Scientist: The target is RaiA, a ribosome-associated translation inhibitor from a Saprospiraceae bacterium, possibly just one domain of it. Our binder is an 84-residue helical minibinder.

Target: MDIKVEKDVIEGTNYFDNYAREILQKYFLNYPFIESIKVFFRGSKHPSKKIKLQARLKGKDVFVEASGPKHDIALDLAVEKLRRQVEKYKSKRYKRAS

Starting binder: MSVEEEERRLKAELREFLEALDAGEMSPSESSRRLSRLMERYFAVIERAKREGDGDEVEAISRRLEYLLDRLWDKVRNLEEREQ

Modelled complex:
Amino acid sequence: MDIKVEKDVIEGTNYFDNYAREILQKYFLNYPFIESIKVFFRGSKHPSKKIKLQARLKGKDVFVEASGPKHDIALDLAVEKLRRQVEKYKSKRYKRAS
Amino acid sequence: MSVEEEERRLKAELREFLEALDAGEMSPSESSRRLSRLMERYFAVIERAKREGDGDEVEAISRRLEYLLDRLWDKVRNLEEREQ
Repeated sequence: MDIKVEKDVIEGTNYFDNYAREILQKYFLNYPFIESIKVFFRGSKHPSKKIKLQARLKGKDVFVEASGPKHDIALDLAVEKLRRQVEKYKSKRYKRAS
Repeated sequence: MSVEEEERRLKAELREFLEALDAGEMSPSESSRRLSRLMERYFAVIERAKREGDGDEVEAISRRLEYLLDRLWDKVRNLEEREQ
């Protein structure tokens, strides 16, 4: 599984990159159909921070987003949304065979 | 080609995509693939602006395209949810 963090700001720290990679690996490493996850965070000066995730599953892309007062909170919320979509995809993929 | 010209072309394609989505002309799969490619181009423009050392321009590009990108993301996500 490939993880890519994309940022549209000049950032000063690698803390969020490391946190994002760690949490995505924790929750998604064991889904063999996930080829890649891209994390898009907007470093805009808005008080509401937004995280978007694009997961490439075999034959499909999944897009989720969440917002929060800080990027790590928004990431946690987006990860939960992605987890739900990944489980739905897993259920449909194996249900098709049934 | 300059960053400004790259952004201008990207913005035009984002507007065309939004119009196609609003007209109901795209399947969820087509929409997802096109959004994926356009996001890659957006971040390629951002990375080029970063390499040219202009952090104010990076922020400006992001703000100028924010509405289109957010609108497109929402529409594609909603199309995928309707597939269920």

Where does it sit?

Colleague: Its second and third helices cover target strands bearing Phe40 and Phe63, surrounded by charged residues, and reach the loop around Asp8. All structures and binding effects here are computed predictions, not measurements.

Scientist: Taking each mutant against the best design so far, do the binder replacements R33M, F43L, K50R and E66F improve affinity?

Colleague: No, predicted affinity drops sharply. Binder Phe43 originally rests on target Glu6, Lys7, Asp8 and Phe40, while binder Lys50 hydrogen-bonds to the loop's backbone. The mutant has no reliable placement, so the cause is unclear.

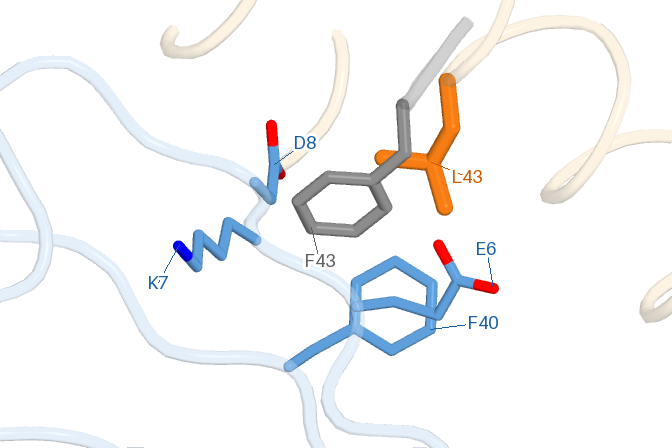
F43L beside target Glu6, Lys7, Asp8 and Phe40, with the old side chain gray, the new orange and target residues blue. The close-ups each come from a single predicted structure, whose polar contacts are dashed; the text goes by what most predictions agree on, which may be fewer bonds.

Scientist: What do K50A, E66W, L69A and E80N do to affinity?

Colleague: Nothing meaningful, by prediction. Binder Ala50 gives up the loop hydrogen bonds, but Trp66 spreads across target Arg42, Lys50 and Lys52, and binder Asn80 meets target Phe63. Gains may offset losses.

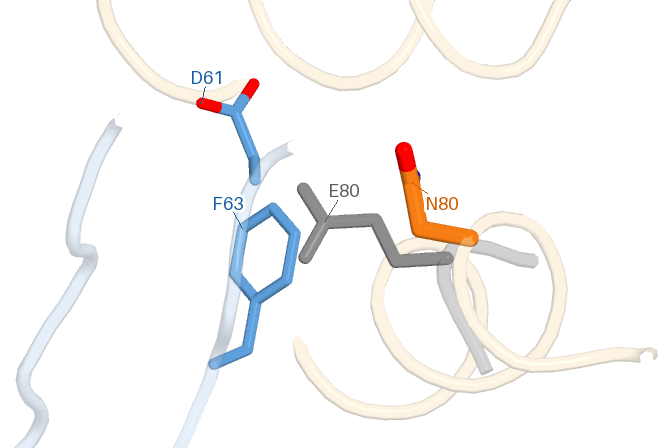
Overlay of E80N near target Asp61 and Phe63.

Scientist: Does binding get worse or better with L35Y, S36E and Q84H?

Colleague: Much worse, most likely. Binder Leu35 normally leans on target Phe63, and binder Gln84 hydrogen-bonds to target Lys88. Tyrosine might crowd the former contact, but no trustworthy complex emerges to check.

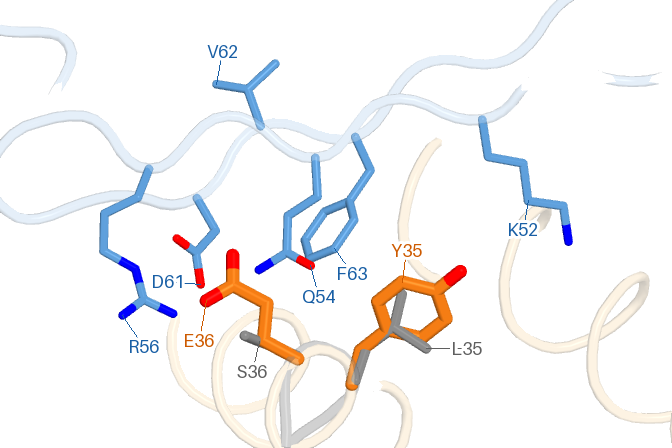
Overlay of S36E and L35Y near target Gln54, Arg56 and Phe63.

Scientist: Would E40L, I46Y, V58L and E83D hurt binding?

Colleague: Yes, they're predicted to hurt badly. Leucine cannot keep binder Glu40's salt bridge to target Lys38, and tyrosine adds bulk where binder Ile46 meets target Asp8. Either could matter, though the docking is uncertain.

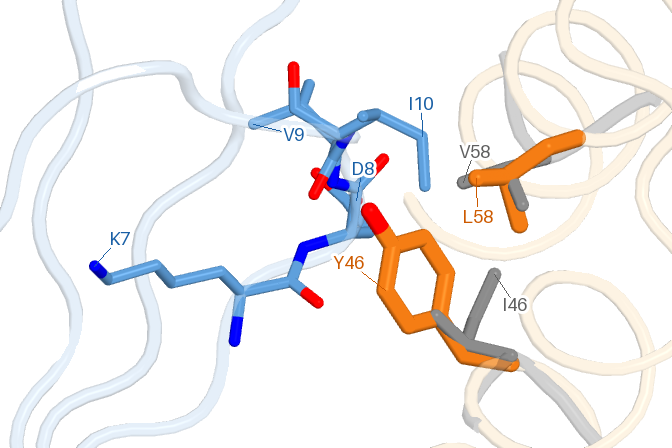
Overlay of I46Y and V58L beside target Lys7 through Ile10.

Scientist: Do R33M and F43L alone improve affinity?

Colleague: No, modelled affinity drops. Binder position 33 makes no lasting contact either way, while Leu43 keeps target Glu6 and Phe40 but loses Lys7 and Asp8. I infer that the larger ring spans strand and loop better.

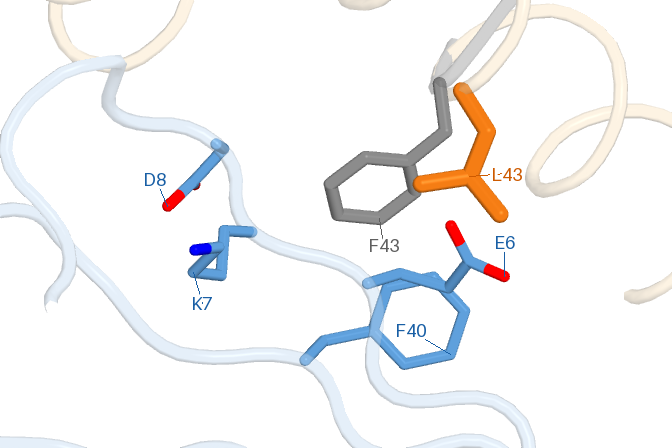
F43L beside target Glu6, Lys7, Asp8 and Phe40.

Scientist: What do E40P and I46M do to affinity?

Colleague: They lower it greatly in the prediction, leaving no dependable binding arrangement. Proline removes the salt bridge to target Lys38 and may distort the binder's second helix, though methionine also changes the contact with target Asp8.

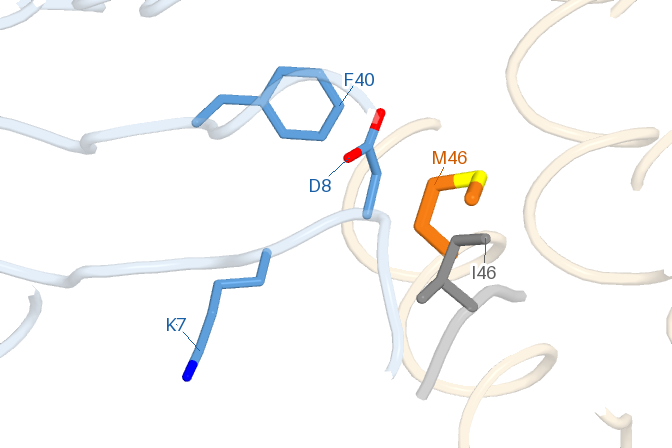
I46M near target Lys7, Asp8 and Phe40.

Scientist: Is binding worse or better with F43Y, K50S and S62D?

Colleague: Most likely neither. Binder Tyr43 preserves the ring's contacts and hydrogen-bonds to target Phe41's backbone, while binder Ser50 loses the loop hydrogen bonds. Binder Asp62 pairs with target Arg42, but swaps a hydrogen bond to target Asp8 for a nearby like charge.

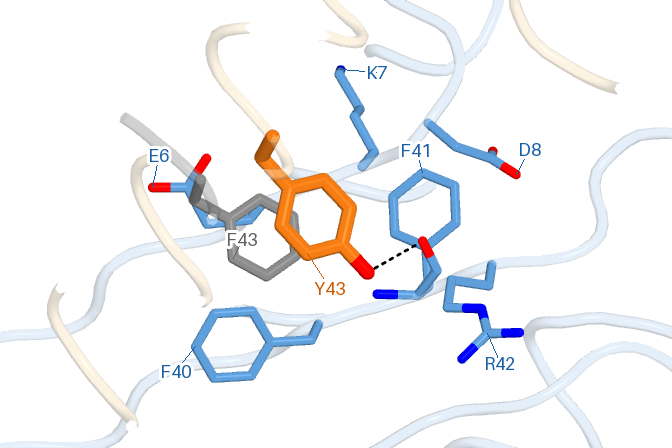
F43Y among target Glu6, Asp8, Phe40 and Phe41.

Scientist: Would S32K, Y42W, F43W and D74N hurt binding?

Colleague: Yes, severely, in the model. Binder Ser32 sits against target Asp61 and Phe63, and binder Tyr42 and Phe43 against target Asp8. Enlarging all three may overfill the interface, but the mutant's position is unresolved.

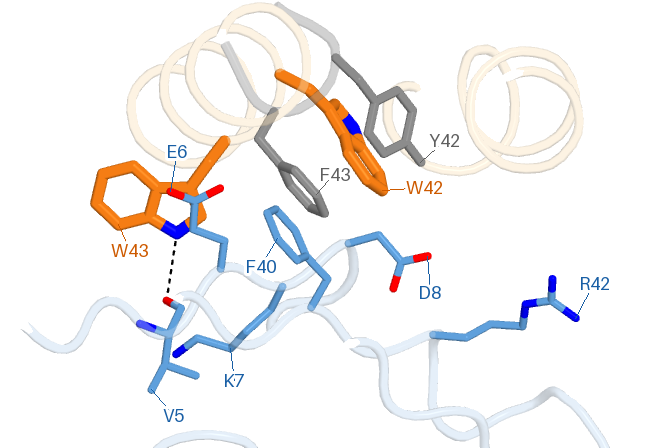
F43W and Y42W near target Glu6, Asp8, Phe40 and Arg42.

Scientist: Do R63L and E66F improve affinity?

Colleague: No, predicted affinity plunges, with no credible docking. Binder Arg63 only grazes the target, and Glu66 lies against target Arg42. Since a mutant with tryptophan at 66 holds steady, bulk alone doesn't explain this.

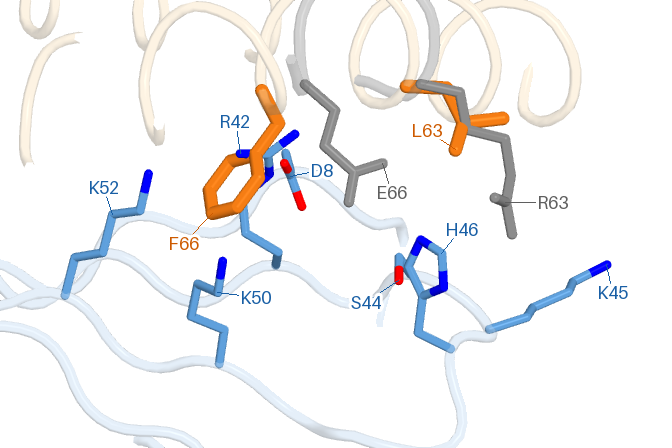
Overlay of E66F and R63L near target Arg42, Lys45 and Lys52.

Scientist: What do I46K, R63Y, W73Q and R77M do to affinity?

Colleague: They're expected to lower it drastically. Binder Trp73 covers target Phe40, Lys52, Leu53, Gln54 and Phe63, and binder Arg77 pairs with target Glu65. Losing that broad ring is a plausible cause, though four replacements and an uncertain complex leave it unproven.

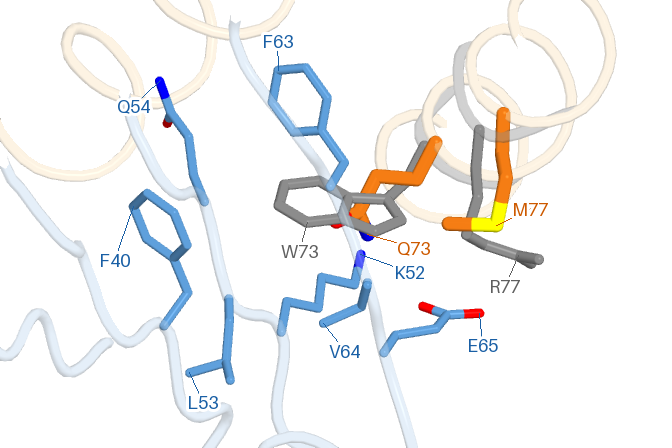
Overlay of W73Q and R77M near target Phe40, Phe63 and Glu65.

Scientist: Does binding get worse or better with E66W, E80V and Q84D?

Colleague: Better, most likely, so all three carry forward. Binder Trp66 extends from target Arg42 to Lys52, and binder Val80 gives target Phe63 a nonpolar partner where glutamate scarcely reached. Binder Asp84 trades a hydrogen bond to target Lys88 for salt bridges to Lys60 and Lys92. The credit can't be divided.

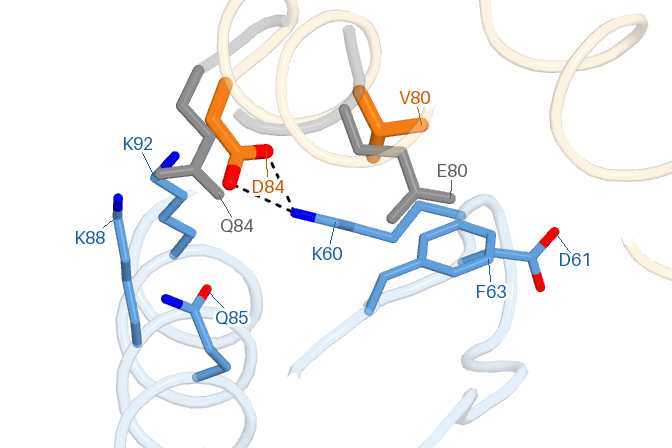
Overlay of Q84D and E80V near target Lys60, Phe63 and Lys92.

Scientist: Would E6Q, S62D and R77A hurt that design?

Colleague: Yes, they're predicted to hurt. Binder Asp62 replaces hydrogen bonds to target Asp8 and Arg42 with an Arg42 salt bridge and possible repulsion from Asp8. Binder Ala77 still touches target Phe63 but loses the Glu65 salt bridge, perhaps costly when nothing replaces it.

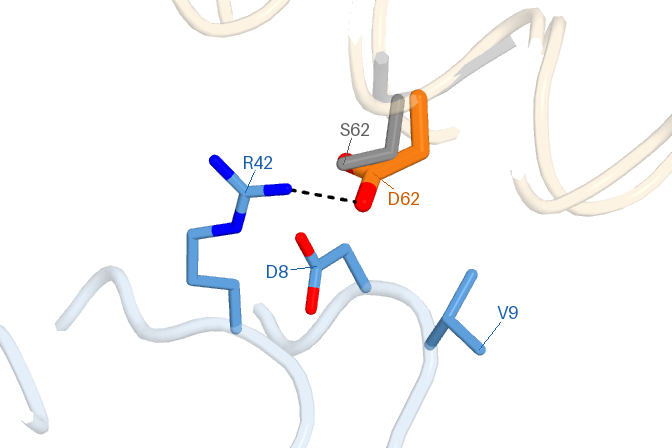
S62D beside target Asp8, Val9 and Arg42.

Scientist: Do E40F, F43S and R63A improve affinity?

Colleague: No, computed affinity drops. Binder position 40 loses salt bridges to target Lys4 and Lys38. Binder Ser43 hydrogen-bonds to target Lys7's backbone but sheds the ring's packing, again suggesting this position needs more surface.

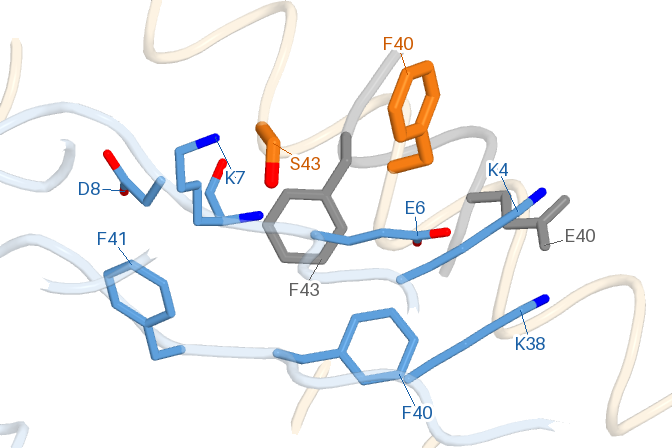
F43S and E40F near target Lys4, Lys7, Lys38 and Phe40.

Scientist: What do G55L, V76Y, R77W and V80N do to affinity?

Colleague: They lower predicted affinity steeply. Binder Val76, Arg77 and Val80 all touch target Phe63, and two big rings may not fit there. Without a convincing complex, that remains a guess.

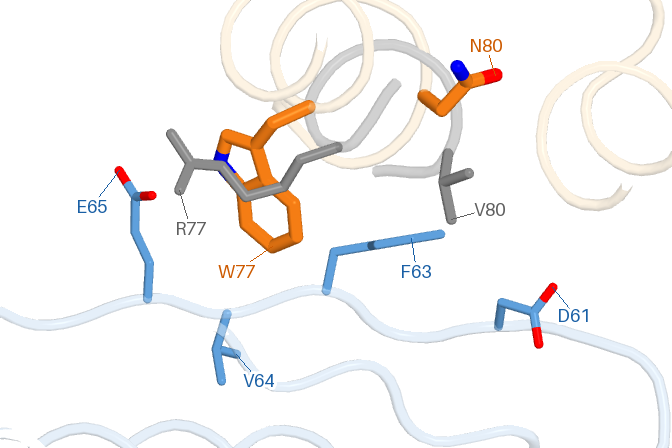
Overlay of R77W and V80N near target Phe63 and Glu65.

Scientist: Is binding worse or better with L35I and D74R?

Colleague: Most likely neither. Binder Ile35 keeps the contact with target Phe63. Binder Arg74 turns a like-charge encounter with target Glu65 into a salt bridge, but nears target Lys50 and Lys52. Binder Trp73 also slips off target Phe40, Leu53 and Gln54, perhaps cancelling the gain.

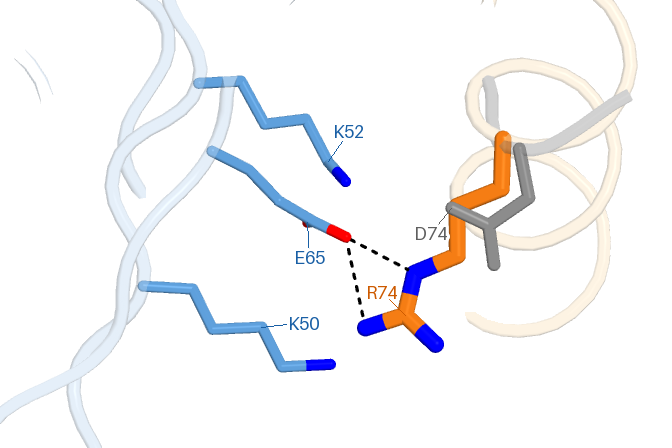
D74R near target Lys50, Lys52 and Glu65.

Scientist: Would S36L, S62D, D74R and R77A hurt binding?

Colleague: No, they should help, actually, and all four stay. Binder Leu36 exchanges a hydrogen bond to target Lys38 for packing on Gln54 and Phe63. Binder Asp62 pairs with target Arg42, and binder Trp73 gains a hydrogen bond to target Val64's backbone.

S62D and R77A also appear in a mutant predicted to be weaker, but here binder Arg74 takes over the salt bridge to target Glu65. That handover and the leucine may explain the difference, though neither is isolated.

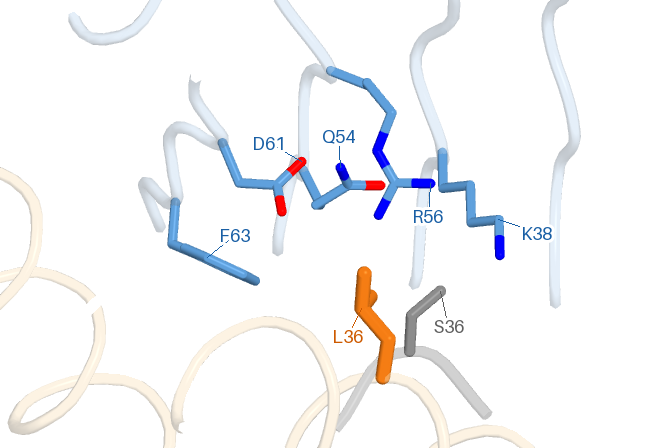
S36L near target Lys38, Gln54 and Phe63.

Scientist: Do E47N and G55E improve affinity further?

Colleague: Yes, predicted affinity improves, and both carry forward. Neither binder position had a lasting contact. Now Asn47 hydrogen-bonds to the backbone of target Lys7 and Val9 and rests on Asp8, although binder Tyr42 lets go of it. Binder Glu55 only brushes target Lys45, so I suspect the neutral amide matters more, suiting this acidic loop.

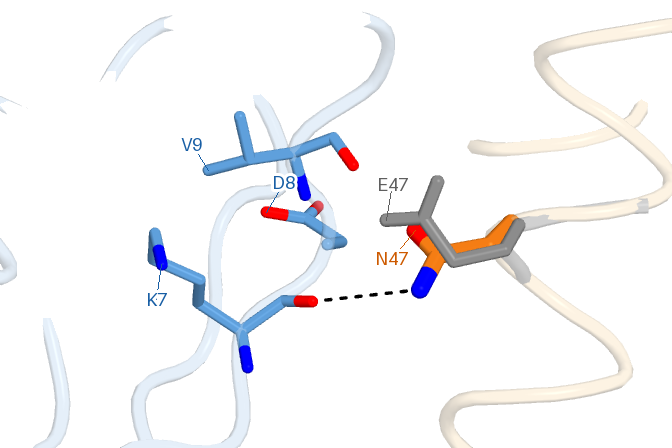
Overlay of E47N beside target Lys7, Asp8 and Val9.

Scientist: What do R9Q, R63E and E83A do to affinity?

Colleague: Nothing meaningful; modelled affinity holds steady. Binder positions 9 and 83 have no persistent contacts, and Glu63 merely skims target Arg42 and His46, which probably explains it.

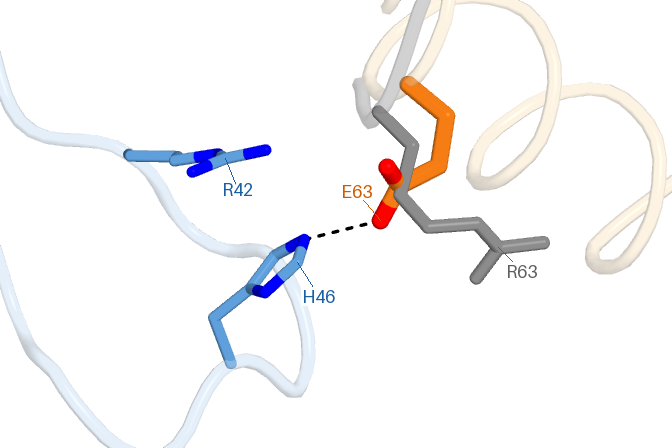
R63E near target Arg42 and His46.

Scientist: Which design is best overall?

Colleague: The one combining S36L, E47N, G55E, S62D, E66W, D74R, R77A, E80V and Q84D. It is predicted to bind far better than the starting binder, with a confidently modelled interface.

Final binder: MSVEEEERRLKAELREFLEALDAGEMSPSESSRRLLRLMERYFAVINRAKREGDEDEVEAIDRRLWYLLDRLWRKVANLVERED

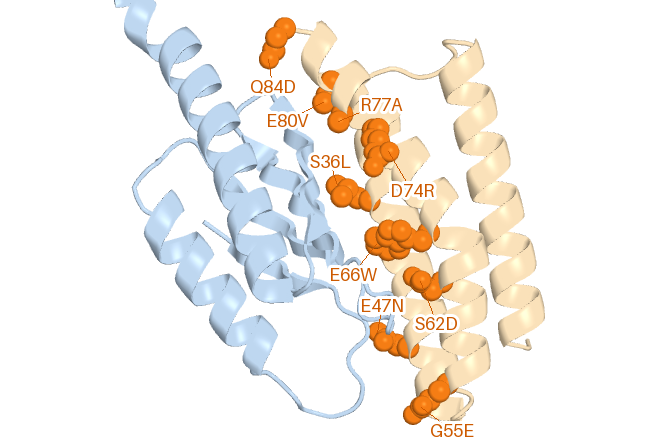
The final complex, with the target pale blue, the binder pale orange and side chains that differ from the start as orange spheres.

Scientist: So what does this target want from a binder?

Colleague: The predictions favor a nonpolar center over target Phe40 and Phe63, built from binder Trp73, Leu35, Leu36 and Met39, with compact side chains at 76, 77 and 80. They favor phenylalanine or tyrosine at binder position 43, an amide at 47 for the loop backbone, and tryptophan at 66 across the target's long basic side chains.

Around that, they favor matched charges: binder acids at 40, 62, 70 and 84 facing target lysines and Arg42, and an arginine at 74 or 77 for target Glu65. They argue against shrinking binder Phe43 or Trp73, putting proline in the second helix, or crowding target Phe63 and the Asp8 loop, though each warning rests on replacements made in combination.